A nanobody against the small subunit of exodeoxyribonuclease 7

The site on this Chloroflexota bacterium protein poses a mixed chemical problem. Its helices expose leucines and isoleucines among lysines and glutamates, so a binder has to cover a nonpolar patch while accommodating charges of both signs around it. All structures and binding effects described here are computed predictions, not measurements.

Target: MTEKTDSYEKKFELLEILVRKLEESSNIEESVKIFDEAIKLAKECHTLLQKSSLRIKQIEDDWNNIINNDE

Starting nanobody: QVQLVETGGGLVQPGGSLRLSCTASGFTGTITTWTWYRQAPGKQRELVAVIMPTVDITNYTDSVRGRFTISRDNTKNMVYLQMNSLKPEDTAVYYCNVNSEDSWGQGTQVTVSS

A model of the two together, with the target as the first chain:
Amino acid sequence: MTEKTDSYEKKFELLEILVRKLEESSNIEESVKIFDEAIKLAKECHTLLQKSSLRIKQIEDDWNNIINNDE
Amino acid sequence: QVQLVETGGGLVQPGGSLRLSCTASGFTGTITTWTWYRQAPGKQRELVAVIMPTVDITNYTDSVRGRFTISRDNTKNMVYLQMNSLKPEDTAVYYCNVNSEDSWGQGTQVTVSS
Repeated sequence: MTEKTDSYEKKFELLEILVRKLEESSNIEESVKIFDEAIKLAKECHTLLQKSSLRIKQIEDDWNNIINNDE
Repeated sequence: QVQLVETGGGLVQPGGSLRLSCTASGFTGTITTWTWYRQAPGKQRELVAVIMPTVDITNYTDSVRGRFTISRDNTKNMVYLQMNSLKPEDTAVYYCNVNSEDSWGQGTQVTVSS
């Protein structure tokens, strides 16, 4: 498993914990704090997915350049 | 780059106790999450305990709930894991982590054996 994929999975595991704690919360002030932290973590997960997508495109471009230059 | 150093592991008999410590140095942000993971030979690294000080949350994997306690020193960049009532299945290398970043220390070996 790649370094970025492993980090994504660990962050997602923590996000699941936050969501469960949010579901259990009966205090509005507590819920807002948990929700805010969950949103920050979800943004980190999204950023990791975007970086993976860009890296895949770069690999495709590199392969295409190699293939087009070989006879 | 953050450096993580785990200490406190050792050999202990079933039913015994150990206290693990982890220091973080070189971190350039706010530590919002401390986690302990463990990895037994031939297995994937698994979550053991988490503390999120900013939201006052602690959580444990089911197999250690009631036996292990995660805590941190508010004045230092340190996290602890108090492990009580140790069982042979707790045998693993234990790793700490901060903010779910992909930086890992060497870990500390815990061996529970009669």

Residues are numbered sequentially along each chain, not by an antibody scheme. Initially, the binder's CDR2 lies across target L14, I17, L18, K21, K33, I34 and E37, its CDR3 meets target E3, S7 and K11, and its framework touches K10 and E13. Each trial makes swaps in the template, the best design so far.

Trial 1. T32->N/S100->T is predicted to be tolerated, with little net change, and the template stays. In CDR1, T32 only grazes target E37, and asparagine finds no lasting partner. In CDR3, T100 keeps the backbone hydrogen bond to target S7, adds a hydrogen bond to K11 and reaches K10 and L14. Binder E101 gains a backbone bond to target K10 while N99 loses one to K11, so gains and losses may cancel.

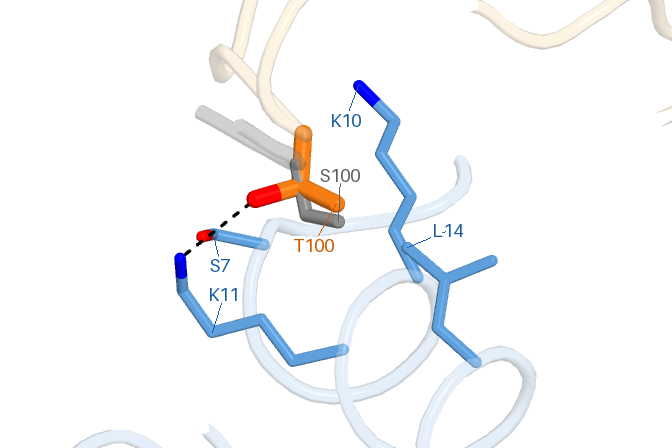
S100->T beside target S7, K10, K11 and L14, with the old side chain in gray, the new one in orange and target residues in blue. Dashes in these pictures mark polar contacts in a single prediction; only those that persist from model to model count as bonds in the text.

Trial 2. With N59->E/E101->Q, the modelled interaction gets stronger, and both swaps enter the template. CDR2 position 59 still rests against target I17 and K21, but its new carboxylate forms a salt bridge with K21. CDR3 position 101 goes from brushing target K11 to no stable contact, and binder S100 gains a hydrogen bond to that lysine. The salt bridge is a plausible cause, although neither swap is tested alone.

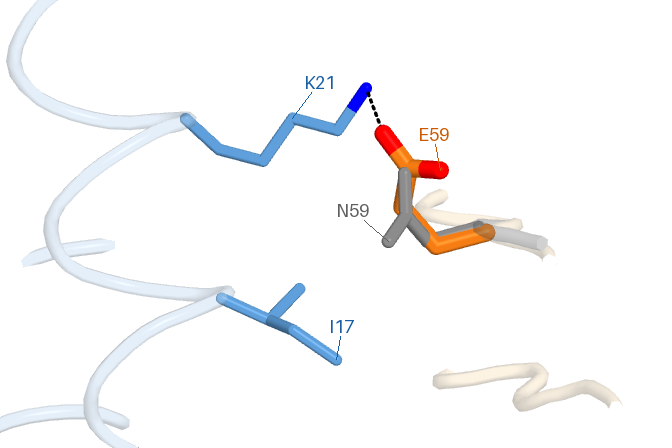
N59->E with target I17 and K21.

Trial 3. T35->I/D102->L is predicted to be damaging and is not kept. CDR1 position 35 touches target L14 with either side chain. Leucine at CDR3 position 102 removes an acid from the vicinity of target E3 and D6, but loses contact with E3, and binder S100 loses a hydrogen bond to K11. Any relief from charge repulsion seems to be outweighed, though the cost could come from either swap.

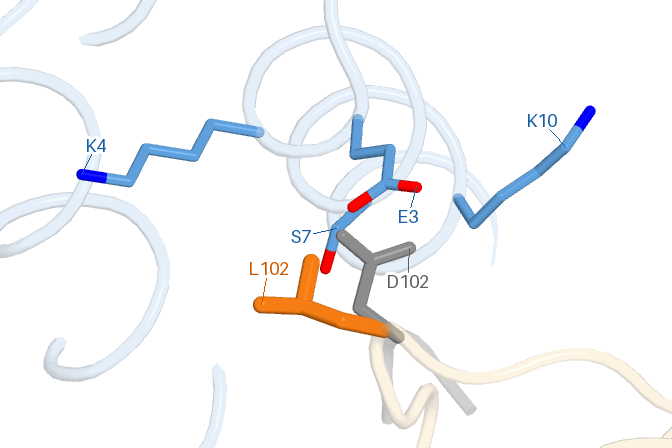
D102->L with target E3, K4, S7 and K10.

Trial 4. M52->V makes the modelled interaction much weaker, and the template is unchanged. In CDR2, methionine reaches target L14 and L18, whereas the valine variant cannot be placed reliably on the target. Valine is also nonpolar, but it is probably too short to fill this space.

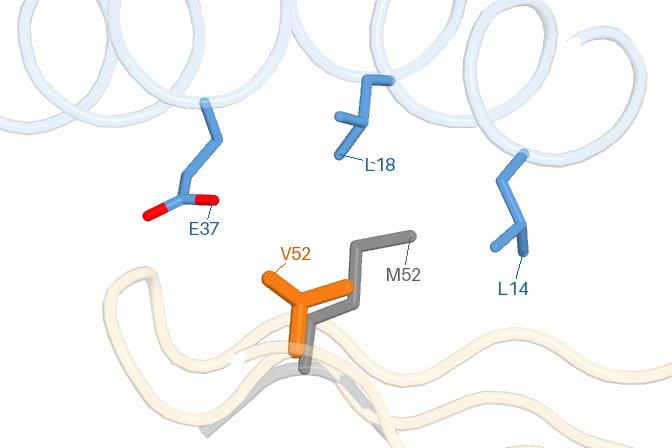
M52->V with target L14, L18 and E37.

Trial 5. S100->I is predicted to be advantageous and is carried forward. The serine's hydrogen bonds to target K11 give way to isoleucine packing against S7, K11 and L14. Binder D102 now hydrogen-bonds to target S7 and no longer sits near E3, while T32 settles against E37. Covering the leucine and the hydrocarbon stem of the lysine appears to be worth more than the lost polar bonds.

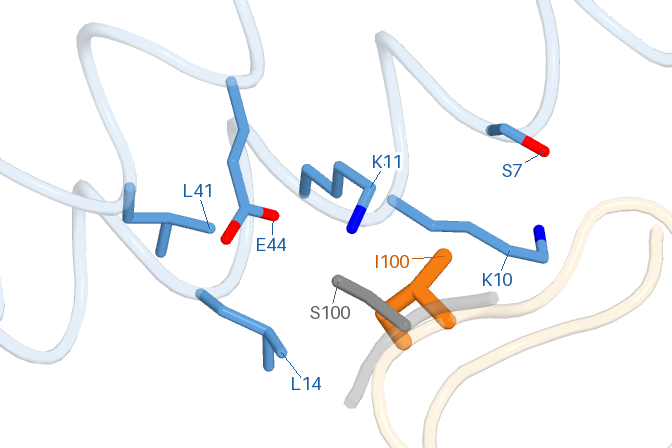
S100->I among target S7, K10, K11, L14, L41 and E44.

Trial 6. Under T33->K the modelled interaction gets weaker, so threonine stays. The new CDR1 lysine keeps the contact with target L14, reaches L41 and forms a salt bridge with E37, while binder T32 loses its hold on E37. These contacts do not readily explain the decline, though partly burying a charge between leucines may cost more than the bridge returns.

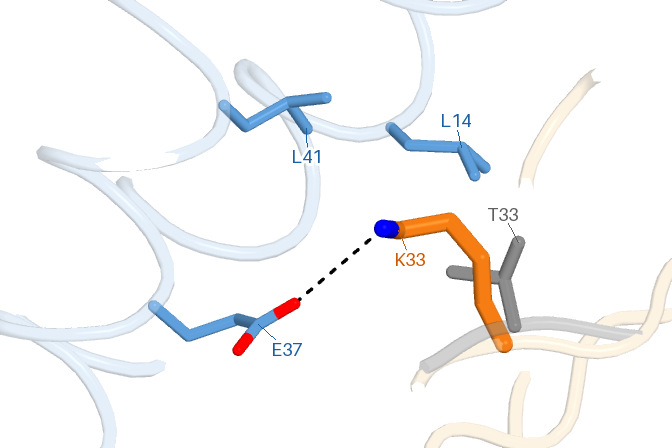
T33->K with target L14, E37 and L41.

Trial 7. The pair T32->V/T54->S is predicted to be damaging and is dropped. In the template, T32 lies against target E37 and T54, in CDR2, hydrogen-bonds to it. Valine and serine both make only glancing contact with that glutamate. A looser grip on E37 is the likely reason, but the two swaps cannot be separated.

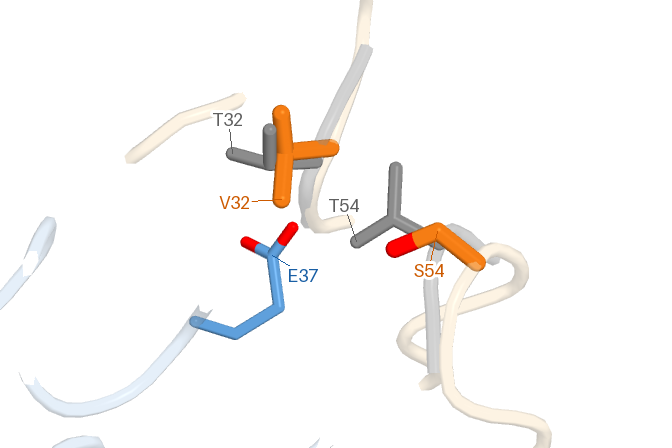
T54->S and T32->V with target E37.

Trial 8. With M52->L/E59->N/I100->S, the modelled interaction gets much weaker, and the template stands. No dependable binding arrangement emerges. The swaps disturb the methionine on target L14 and L18, the glutamate that here bridges R20 and K21, and the isoleucine beside K11 and L14. Because N59 and S100 both belong to the starting design, suspicion falls on L52, although it is not isolated.

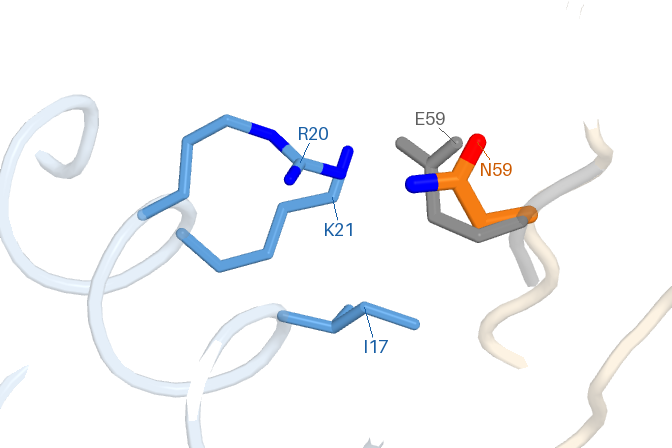
E59->N, laid onto the earlier design's pose, with target I17, R20 and K21.

Trial 9. Q101->Y is predicted to be damaging, and glutamine remains. The glutamine only skims target S7, and tyrosine makes no persistent contact. Framework R45 gains contact with target K10, but the binder loses hydrogen bonds from T54 to E37 and D102 to S7, along with E59's packing against K21. The effect seems indirect, perhaps a shift in how the nanobody sits.

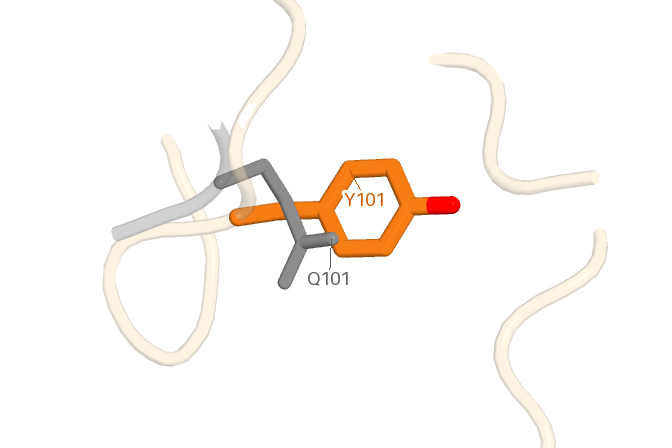
Q101->Y, with no target residue near enough to be drawn.

Trial 10. E59->R/N99->H is predicted to be severely damaging and is discarded. Binder E59 had paired with target R20 and K21, and N99, in CDR3, had a backbone hydrogen bond to K11. The variant has no credible docked position. Arginine facing two positive residues would be expected to repel them, but the histidine may also contribute.

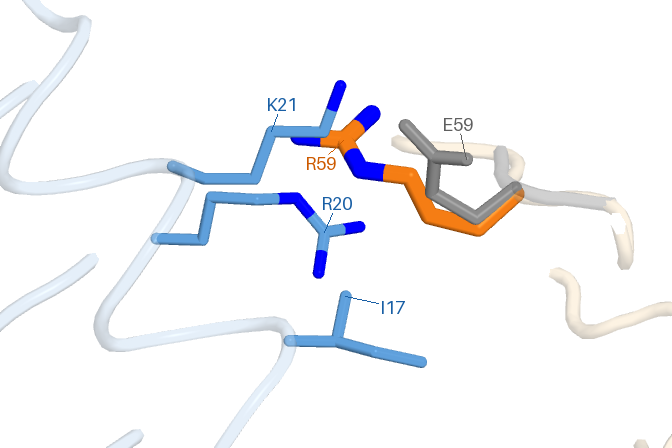
E59->R, laid onto the earlier design's pose, with target I17, R20 and K21.

Trial 11. After M52->F, the modelled interaction gets stronger, and phenylalanine joins the template. The ring retains target L14 and L18 and adds I17, while framework L47 also gains contact with L14. A broad nonpolar side chain seems to fill this patch better, consistent with the poor showing of the shorter valine and of the leucine-containing variant.

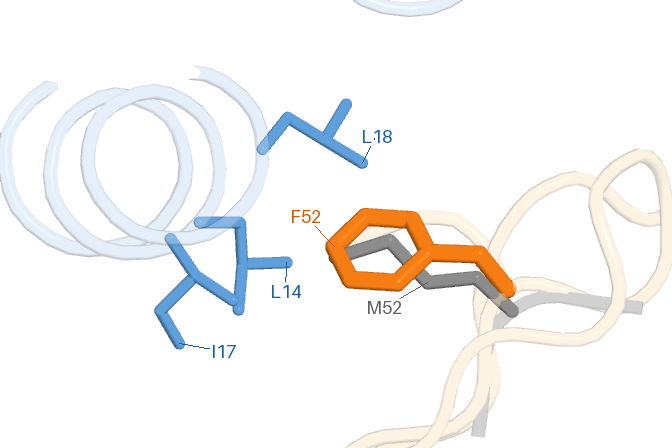
M52->F against target L14, I17 and L18.

Trial 12. T54->H is predicted to be tolerated but brings no clear gain, so the template keeps threonine. Histidine preserves the hydrogen bond to target E37 and also leans against that residue. This position evidently has room for a larger side chain.

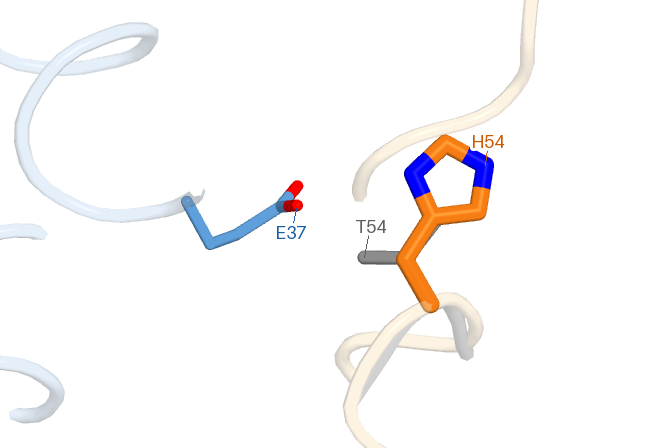
T54->H with target E37.

Trial 13. T33->S/F52->M/I100->S weakens the modelled interaction and is set aside. Binder S33 nearly loses target L14, and S100 lets go of it while making backbone bonds to S7 and K11. M52 reaches the same three target residues as the ring did, but L47 also loses L14. Despite gains elsewhere, including a salt bridge from E59 to target R20, thinner coverage of L14 probably dominates. Two of these swaps undo earlier gains, so the effect of S33 alone is unknown.

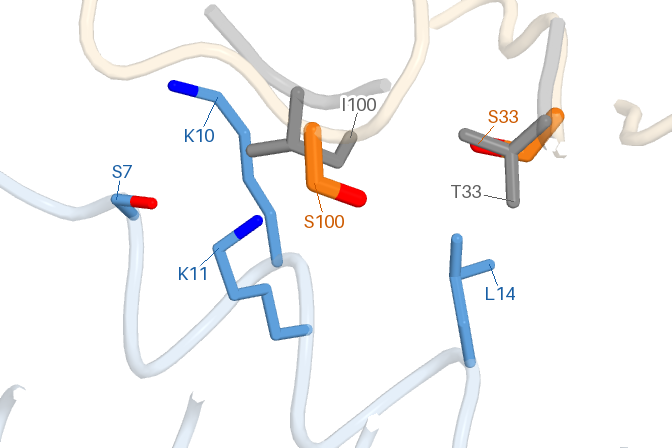
I100->S and T33->S with target S7, K10, K11 and L14.

Trial 14. V55->A is predicted to be damaging, and valine is retained. This CDR2 position touches target K33 and E37 in both forms. However, binder F52 trades target I17 for E37, and T54 loses its hydrogen bond to E37. The valine's bulk may help hold the loop in place.

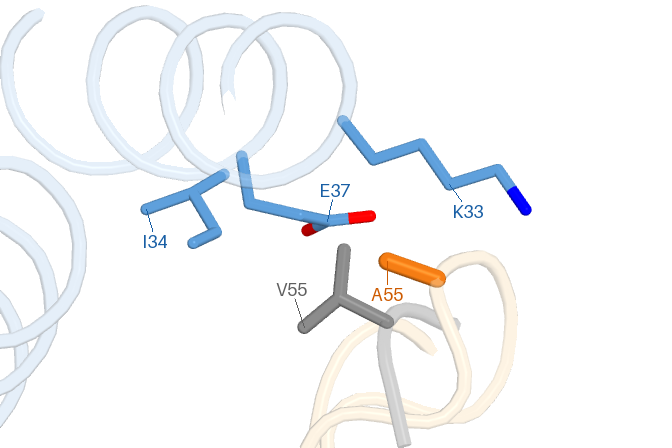
V55->A with target K33, I34 and E37.

Trial 15. With N99->Y, the modelled interaction gets far weaker, and the swap is not adopted. Tyrosine keeps the backbone bond to target K11 and reaches L41, but binder T33 loses L14 and F52 loses I17. The ring may wedge the binder away from the nonpolar patch, a reading that would also fit the histidine-containing variant of trial 10.

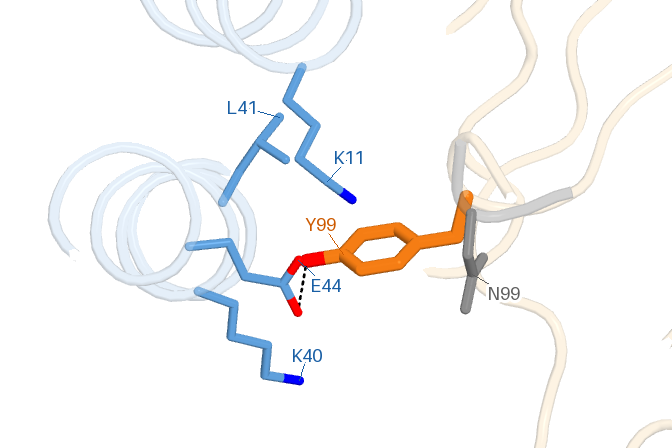
N99->Y with target K11, K40, L41 and E44.

Trial 16. T32->R/T54->I/S103->N is predicted to be advantageous, and all three swaps pass into the template. Where T32 hardly met target E37, arginine forms a salt bridge with it and lies along K40, despite their like charges. I54 replaces a hydrogen bond to E37 with packing, and binder V55 gains target I34. CDR3 position 103 has no consistent contact before or after. The rearrangement around E37 is the likeliest source of the gain, but no single swap can be credited.

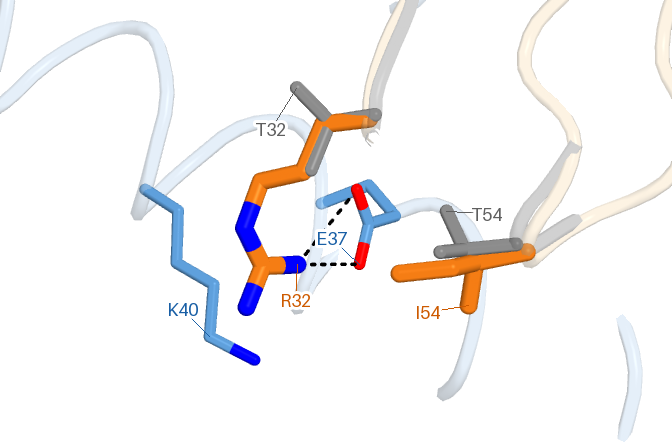
T32->R and T54->I with target E37 and K40.

Trial 17. I100->R is predicted to be strongly damaging, so the template is kept. Isoleucine fits among target S7, K10, K11 and L14, whereas the arginine variant yields no trustworthy complex. A long, positive side chain next to two lysines probably brings both repulsion and crowding.

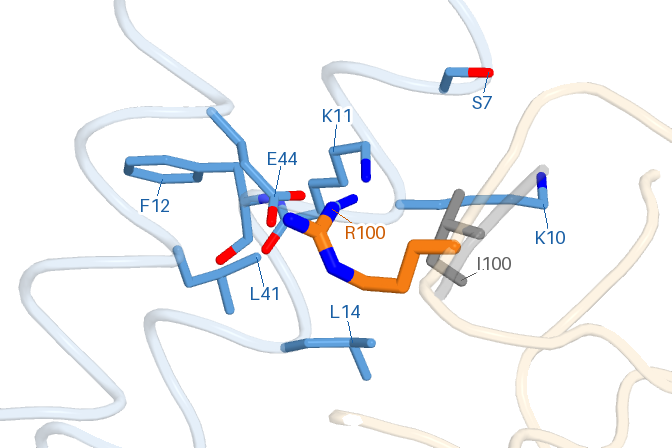
I100->R, laid onto the earlier design's pose, with target S7, K10, K11, F12, L14, L41 and E44.

The best design overall is that of trial 16, carrying T32->R/M52->F/T54->I/N59->E/S100->I/E101->Q/S103->N. Its interface is modelled with confidence, and its predicted binding is far better than that of the start.

Final nanobody: QVQLVETGGGLVQPGGSLRLSCTASGFTGTIRTWTWYRQAPGKQRELVAVIFPIVDITEYTDSVRGRFTISRDNTKNMVYLQMNSLKPEDTAVYYCNVNIQDNWGQGTQVTVSS

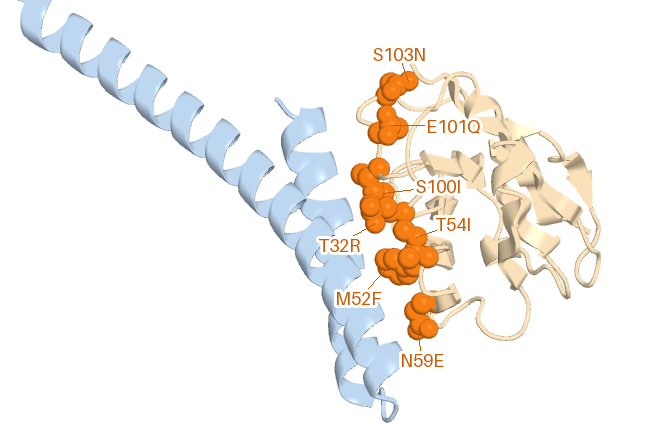
The final complex, with the target in pale blue, the binder in pale orange and side chains that differ from the start as orange spheres.

The predictions favor a binder that covers target L14 and its neighbors I17 and L18. The clearest gains come from an aromatic ring at binder position 52 and a branched nonpolar side chain at 100, with T33, T35, L47 and V50 completing the enclosure of L14. At the rim, the favored design pairs binder E59 with target K21 and binder R32 with target E37, although both arrive alongside other swaps. It also keeps enough bulk at 54 and 55 to meet target K33, I34 and E37, while binder N99 and D102 hydrogen-bond to target K11 and S7.

The models argue against shortening binder residues 52 or 55, placing tyrosine at 99 or 101, and putting a positive charge at 33, at 100 or, probably, at 59. A new contact, even a salt bridge, does not by itself improve predicted binding, and swaps that loosen coverage of the nonpolar patch tend to fare worse.